Engineer: Which surface of the target does the binder cover?

Analyst: Mainly exposed loops and neighbouring strands of a cytotoxic translational repressor from a Methanomicrobiales toxin-antitoxin system. All structures and binding changes here are computed, not measured.

Engineer: The target sequence is MKVNIDRRALQYVNDLPEKDRRIVKQHLLKLEDPYTAPDVELLQNGHCRMHIAHSYTAFFDVMPGGIVNILEVMTIEEAHKRYKRFGK

The starting 93-residue minibinder is MSEERRRRIREALRRLRRADREFARIIERLARGEDVPDEELARALSEWAVALDEYMTLTGRSRGFEPPKQIEPEIKFLRGYFKGDKYVDFRKQ

The two are predicted to dock like this:
Amino acid sequence: MKVNIDRRALQYVNDLPEKDRRIVKQHLLKLEDPYTAPDVELLQNGHCRMHIAHSYTAFFDVMPGGIVNILEVMTIEEAHKRYKRFGK
Amino acid sequence: MSEERRRRIREALRRLRRADREFARIIERLARGEDVPDEELARALSEWAVALDEYMTLTGRSRGFEPPKQIEPEIKFLRGYFKGDKYVDFRKQ
């Protein structure tokens, strides 16, 4: 699987405190196999969401042909505020 | 979780991964400039979409899909992919 990440999402991750940055990057790498990655949900709008270490949410798309596009990374609290019903 | 459900999940995952590989081969043909019939593209996309929906439903990873709804696949499918930080749109090839 090819995993791509949006520039703004990558910048957000790189700006996290070192401990959080390592944890988030480790989980995002699990999206090399998005079908078995933990805490992944397919939303009604067609995007996917992964919860990371009970602290962060990554929004991503799974594309046919083994491609994953990571769209956004934020805290779970930020995701709740921004997307009220978590992408409904 | 029942043994039957676990067996269905394993089979659904195998079909999904097969659909990914088949679609990746079509992408490679398109990248080489080969003419791929629209019907072949549509069938491959449909097979992938159905397999994804079934897998996500069986594993409880899907919200609001119940039972698996027939979703008309986008015949022009997949908007594209990133090559580095550049987006390549399949529909423009």

How do they meet?

Analyst: The binder's first two helices surround target Tyr35 and cover target Pro64 and Gly65. A binder loop runs alongside target Glu41 and Leu42, and the third helix reaches target Ile67 and Asn69.

Engineer: Does the binder attach better with phenylalanine 23 to leucine, tyrosine 55 to glutamate and phenylalanine 82 to leucine?

Analyst: No, it is predicted to attach less well. Leu23 still lies against target Pro64 and Gly65, but the pose shifts. Glu55 loses the packing and backbone hydrogen bond with target Tyr35, and Leu82 lets go of target Asn4 and Asn69. Either loss could matter.

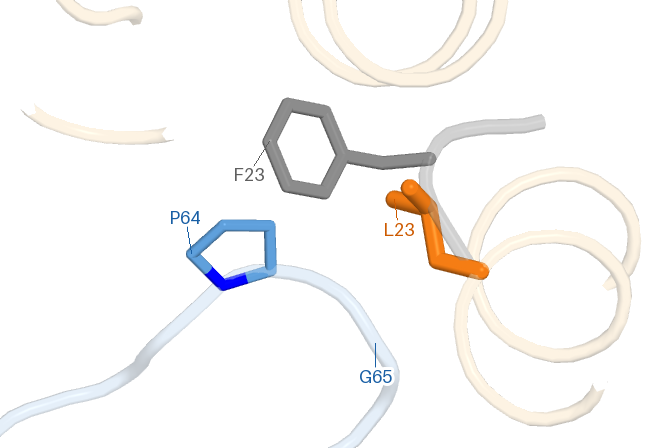
Phenylalanine 23 to leucine beside target Pro64 and Gly65, with the old side chain gray, the new one orange and target residues blue. Each close-up shows one of several predicted models, with close polar atoms joined by dashes; a bond that most other predictions lack is treated as absent in the text.

Engineer: What do leucine 16 to aspartate, arginine 61 to isoleucine and glycine 64 to leucine do to binding?

Analyst: They severely impair predicted binding, leaving no reliable pose. Leu16 normally rests on target Tyr35, Arg61 hydrogen-bonds to the backbone of target Ala37 and Leu42, and Gly64 grazes target Gln44. A charge in place of greasy Leu16 is one plausible cause.

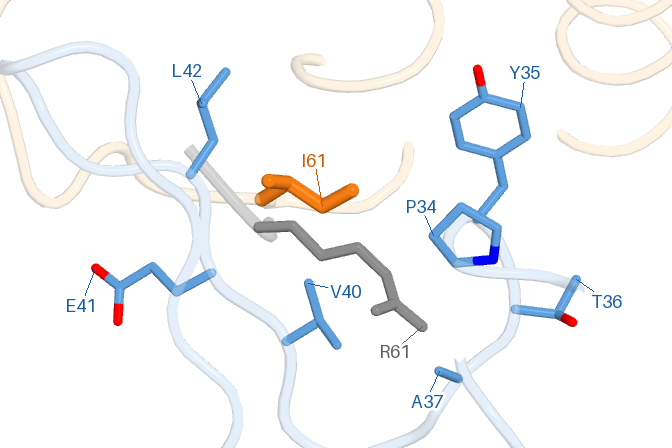
Arginine 61 to isoleucine, overlaid on the earlier pose near target Ala37, Val40 and Leu42.

Engineer: Is binding impaired by arginine 91 to methionine?

Analyst: Not at all; it is predicted to improve, making this the best design so far. Arg91, in the binder's tail, has no lasting contact, whereas Met91 settles against target Val3 and Leu29. A flexible, uncharged side chain probably suits that hydrophobic patch. The pose also shifts, and binder Tyr81 gains a hydrogen bond to target Asn69.

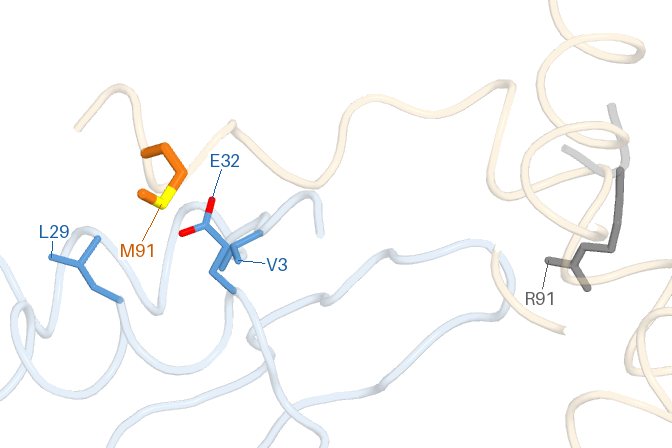
Arginine 91 to methionine near target Val3, Leu29 and Glu32, with the old binder overlaid on the new pose.

Engineer: Would aspartate 20 to glutamate, methionine 56 to alanine, phenylalanine 65 to isoleucine and tyrosine 87 to threonine mature affinity?

Analyst: No, predicted affinity erodes sharply, and no dependable pose emerges. The variant lengthens Asp20, which hydrogen-bonds to target Tyr35 and the Gly65 backbone. It also shrinks Met56 and Phe65, both against target Leu42, and Tyr87, which spans the target's strands around Ile5 and Leu71. The blame cannot be divided.

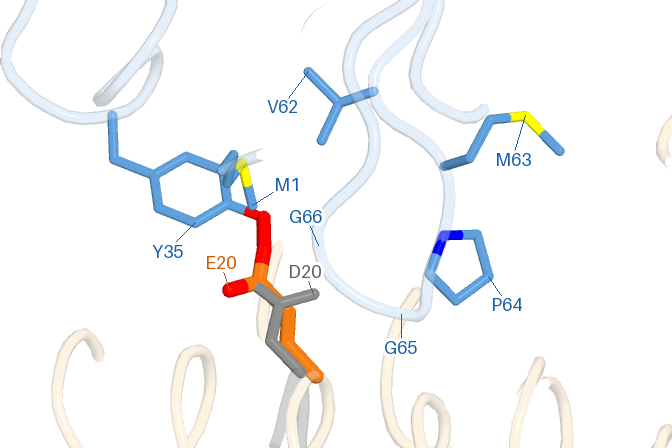
Aspartate 20 to glutamate near target Tyr35, Gly65 and Gly66.

Engineer: True or false: methionine 56 to phenylalanine, glutamate 74 to methionine and lysine 86 to arginine boost affinity.

Analyst: True, predicted affinity goes up, and all three carry forward. Phe56 extends packing from target Leu42 to Tyr35 and Val40, suggesting that a ring fills this hydrophobic space better. Arg86 keeps the salt bridge to target Asp6, adds packing there and pairs backbones with target Arg7. Position 74 stays off the interface. No substitution can take sole credit.

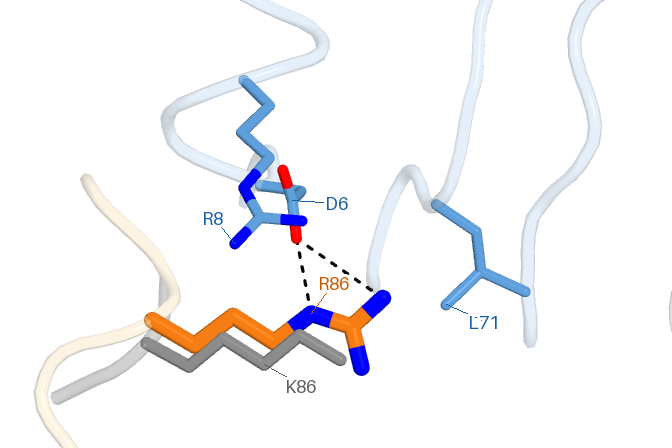
Lysine 86 to arginine beside target Asp6, Arg8 and Leu71.

Engineer: Does it attach better with leucine 13 to alanine, alanine 24 to leucine, phenylalanine 56 to glutamate and arginine 63 to glutamine?

Analyst: No, far less well in the prediction. Leu24 reaches target Gly65 and Ile67, but Ala13 and Glu56 both lose target Tyr35. Gln63 gives up the target Glu41 salt bridge and Leu42 backbone bond, moving to Tyr35. Stripping hydrophobic cover from that tyrosine probably contributes.

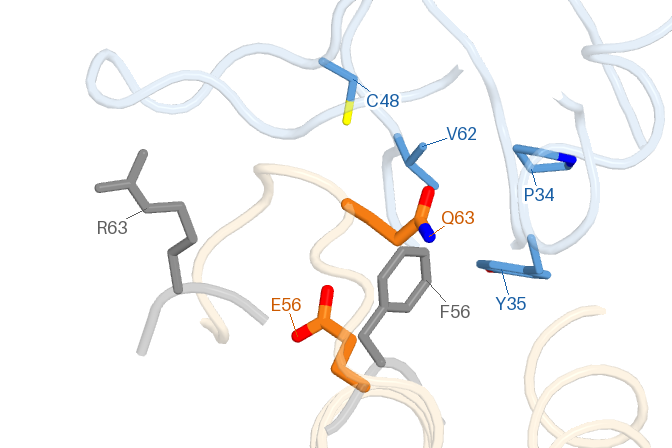
Arginine 63 to glutamine and phenylalanine 56 to glutamate near target Pro34, Tyr35 and Val62, with the old binder overlaid on the new pose.

Engineer: What do arginine 63 to glutamine, tyrosine 81 to methionine and glycine 84 to serine do?

Analyst: They leave predicted binding about unchanged, and none is kept. Here Gln63 retains the target Leu42 backbone bond and hydrogen-bonds to target Glu41, so the salt bridge looks replaceable. Met81 trades hydrogen bonds with target Asn4 and Asn69 for packing on Ile67. Ser84 makes no lasting contact.

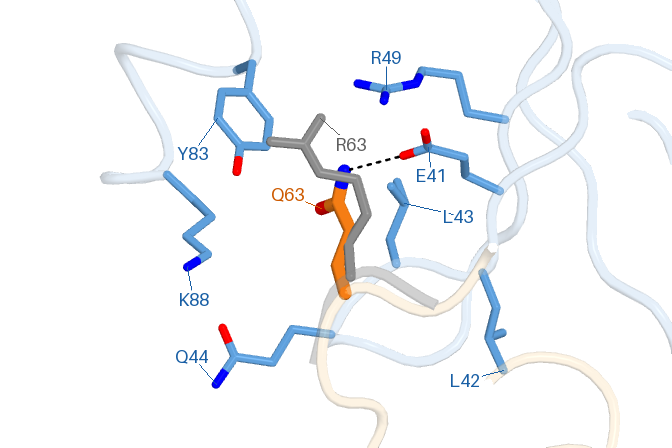
Arginine 63 to glutamine beside target Glu41, Leu42, Leu43 and Arg49.

Engineer: Is binding impaired by arginine 17 to phenylalanine?

Analyst: Yes, it is predicted to be impaired. Phe17 still touches target Tyr35 but cannot form arginine's salt bridge to target Asp33, and binder Asp20 stops packing on Tyr35. This position appears to need charge more than a ring.

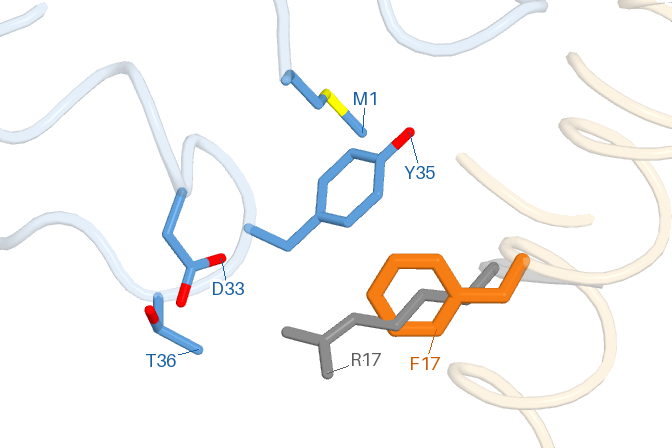
Arginine 17 to phenylalanine beside target Asp33 and Tyr35.

Engineer: Would leucine 16 to isoleucine, arginine 61 to alanine and tyrosine 87 to aspartate mature affinity?

Analyst: No, they erode predicted affinity. Ile16 still meets target Tyr35, but Ala61 loses the hydrogen bond to that residue's backbone. Asp87 covers less of the target's strands and puts negative charge beside target Asp6, whose salt bridge with binder Arg86 disappears. Repulsion may contribute.

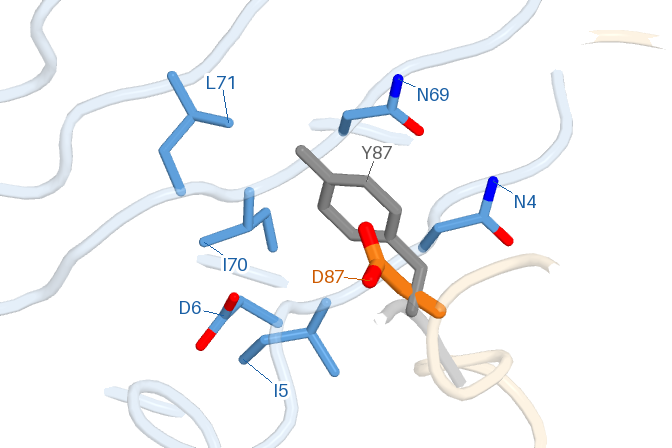
Tyrosine 87 to aspartate near target Ile5, Asp6, Asn69 and Leu71.

Engineer: True or false: isoleucine 27 to aspartate, tyrosine 55 to leucine, tyrosine 81 to phenylalanine and aspartate 89 to asparagine boost affinity.

Analyst: False; predicted affinity goes down. Leu55 keeps packing on target Tyr35 but loses the backbone hydrogen bond, and Phe81 lacks the hydroxyl that bonds to target Asn4 and Asn69. Positions 27 and 89 remain peripheral. Since Met81 loses those bonds too in a neutral variant, the cause may lie outside position 81.

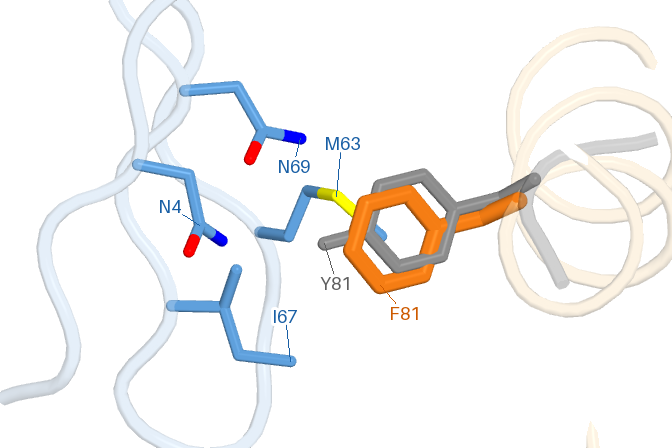
Tyrosine 81 to phenylalanine near target Asn4, Met63, Ile67 and Asn69.

Engineer: Does it attach better with leucine 78 to methionine?

Analyst: No, about as before in the prediction, so leucine stays. Met78 presses on target Met63, which leucine only grazes, but binder Tyr81 loses its hydrogen bond to target Asn69. The effects may cancel.

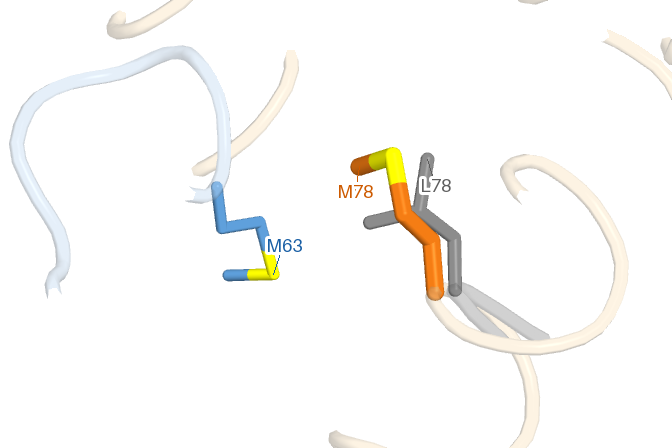
Leucine 78 to methionine beside target Met63.

Engineer: What does glutamine 93 to phenylalanine do?

Analyst: It leaves predicted binding essentially unchanged and is not kept. Both residues lie against target Leu10, and Phe93 adds a hydrogen bond from its backbone to target Lys25. A mobile chain end may gain little from that.

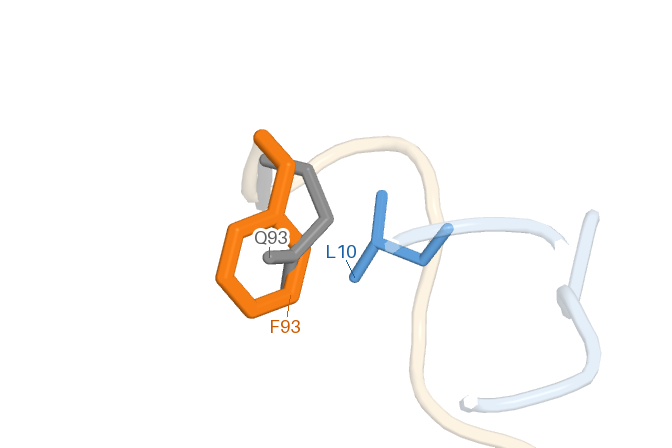
Glutamine 93 to phenylalanine beside target Leu10.

Engineer: Is binding impaired by tyrosine 55 to glutamate, phenylalanine 56 to tyrosine, aspartate 89 to asparagine and glutamine 93 to tyrosine?

Analyst: Yes, heavily in the prediction, with no trustworthy pose. Positions 89 and 93 sit at the margins, near target Val3 and Leu10. Positions 55 and 56 both cover target Tyr35, so adding charge and a hydroxyl there seems the likelier cause.

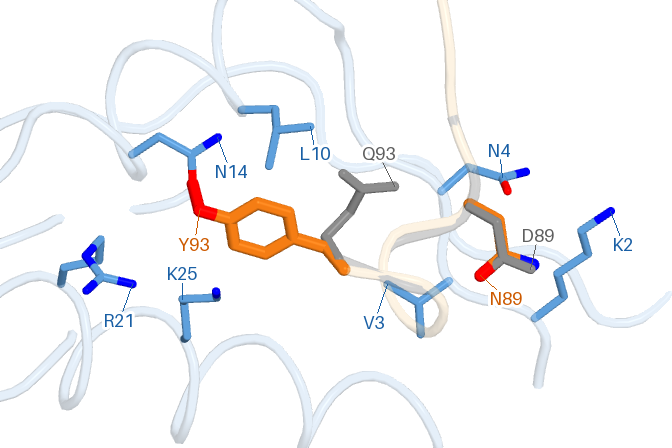
Glutamine 93 to tyrosine and aspartate 89 to asparagine near target Val3, Asn4, Leu10 and Lys25.

Engineer: Would arginine 25 to proline, isoleucine 27 to valine, glutamate 47 to valine and glycine 84 to serine mature affinity?

Analyst: Yes, they mature predicted affinity, and this becomes the best design so far. The contacts do not explain it. Val27 skims the target from Met63 to Ile67, as isoleucine does, and the others make no lasting contact.

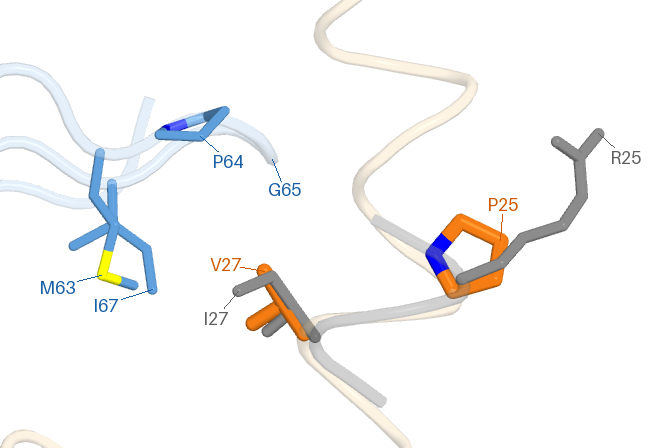
Isoleucine 27 to valine and arginine 25 to proline, with target Met63, Pro64, Gly65 and Ile67.

Engineer: True or false: valine 27 to isoleucine, leucine 52 to valine, phenylalanine 56 to methionine and glutamate 66 to phenylalanine boost affinity.

Analyst: False; predicted affinity falls. Ile27 stays peripheral and Phe66 gains target Gly46, but Val52 no longer reaches target Tyr35 or Leu42, and Met56 keeps only Leu42. Binder Trp48 also loses its hydrogen bond to target Tyr35. The smaller side chains probably underfill this space.

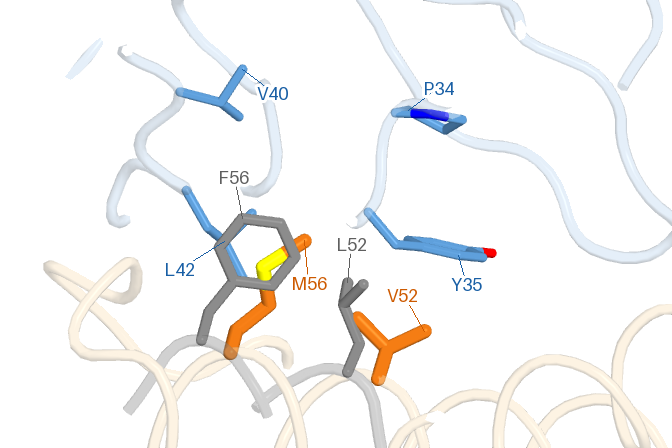
Phenylalanine 56 to methionine and leucine 52 to valine near target Tyr35, Val40 and Leu42.

Engineer: Does it attach better with leucine 16 to phenylalanine?

Analyst: No, it is predicted to attach much less well. Phe16 still touches target Tyr35, but binder Asp20 loses both its hydrogen bond and its packing with that tyrosine. The larger ring seems to crowd a closely fitted pocket.

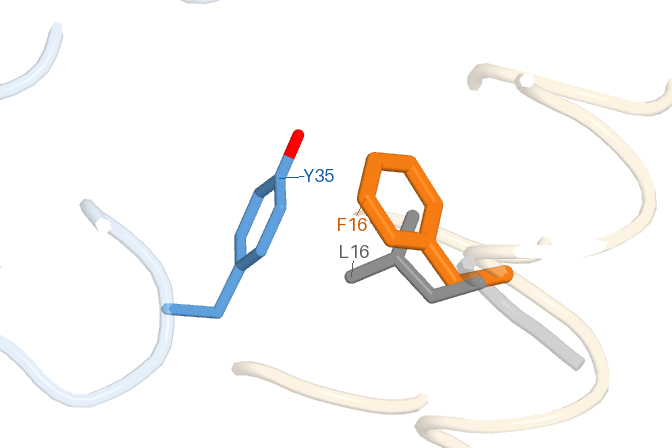
Leucine 16 to phenylalanine beside target Tyr35.

Engineer: What do arginine 61 to tryptophan, tyrosine 81 to methionine, aspartate 85 to glutamate and arginine 86 to threonine do?

Analyst: They greatly impair predicted binding. Trp61 loses the hydrogen bonds to the backbone of target Tyr35 and Leu42, Met81 keeps only target Ile67, and Thr86 gives up the target Asp6 salt bridge. Positions 85 and 86 still bond to target Arg7 through their backbones, which apparently cannot compensate.

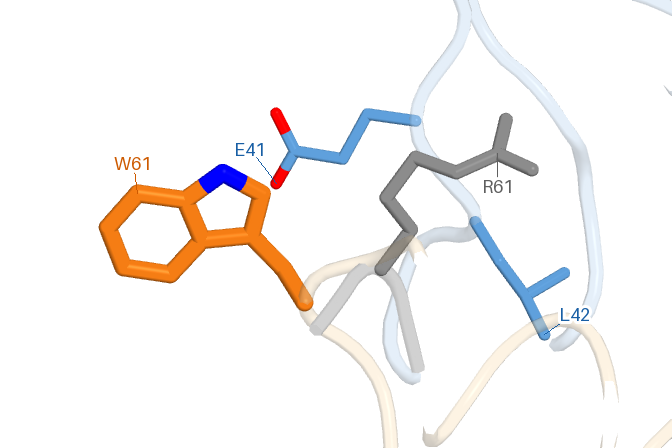
Arginine 61 to tryptophan near target Glu41 and Leu42, with the old binder overlaid on the new pose.

Engineer: Is binding impaired by leucine 16 to proline, glycine 64 to serine, valine 88 to methionine and aspartate 89 to asparagine?

Analyst: Yes, predicted binding suffers badly. Met88 keeps its backbone pairing with target Ile5 and adds Leu10, while positions 64 and 89 contribute little contact. Pro16 still touches target Tyr35, but binder Trp48 loses its hydrogen bond there and Asp20 its packing. Proline may distort this part of the helix.

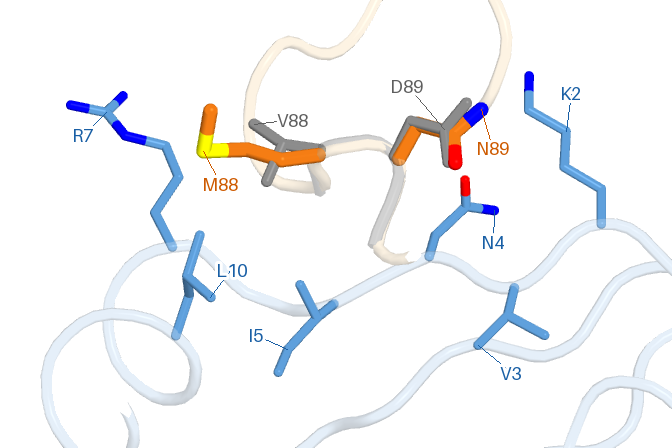
Valine 88 to methionine and aspartate 89 to asparagine near target Val3, Ile5, Arg7 and Leu10.

Engineer: Would leucine 13 to valine, arginine 61 to histidine, phenylalanine 65 to tyrosine and tyrosine 87 to phenylalanine mature affinity?

Analyst: No, predicted affinity erodes. Tyr65 and Phe87 preserve their predecessors' contacts. However, Val13 falls short of target Tyr35, His61 loses the bond to its backbone, and binder Trp48 and Phe56 lose contacts with it too. That loosening is the likeliest cause.

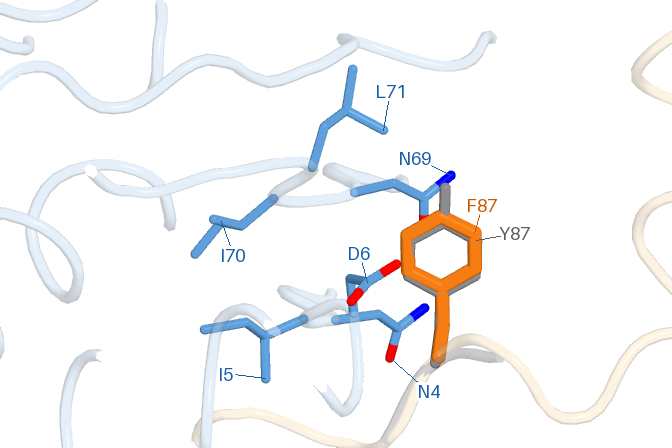
Tyrosine 87 to phenylalanine near target Asn4, Ile5, Asp6, Asn69 and Leu71.

Engineer: Which design is best overall?

Analyst: The one carrying Pro25, Val27, Val47, Phe56, Met74, Ser84, Arg86 and Met91. It is predicted to bind far better than the start, with a confidently modelled interface. Its sequence is MSEERRRRIREALRRLRRADREFAPIVERLARGEDVPDEELARALSVWAVALDEYFTLTGRSRGFEPPKQIEPMIKFLRGYFKSDRYVDFMKQ

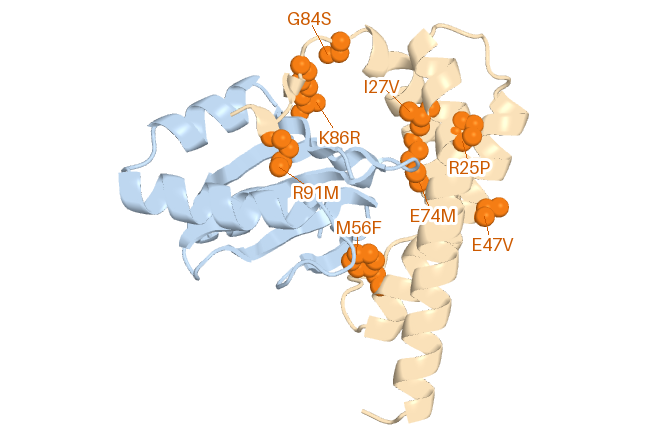
The final complex, with the target pale blue, the binder pale orange and side chains that differ from the start as orange spheres.

Engineer: What does this target want from a binder?

Analyst: The predictions favor a snug pocket around target Tyr35: leucines at binder positions 13, 16 and 52, rings at 55 and 56, and hydrogen bonds from Asp20, Trp48, Tyr55 and Arg61. Binder Arg17 and Arg86 answer target Asp33 and Asp6. Binder Phe23 covers target Pro64, and positions 61 and 63 pair backbones with target Leu42. Along the target's first strand, the favored arrangement has backbone pairing at binder positions 86, 88 and 90 and an aromatic at 87, with hydrophobic Met91 reaching target Leu29.

The predictions disfavor extra bulk at 16 and loss of the positive charge at 17. Less certainly, because those substitutions come in groups, they argue against shrinking the pocket's lining, replacing Arg61, putting proline at 16, or placing acids at 16, 55, 56 or 87.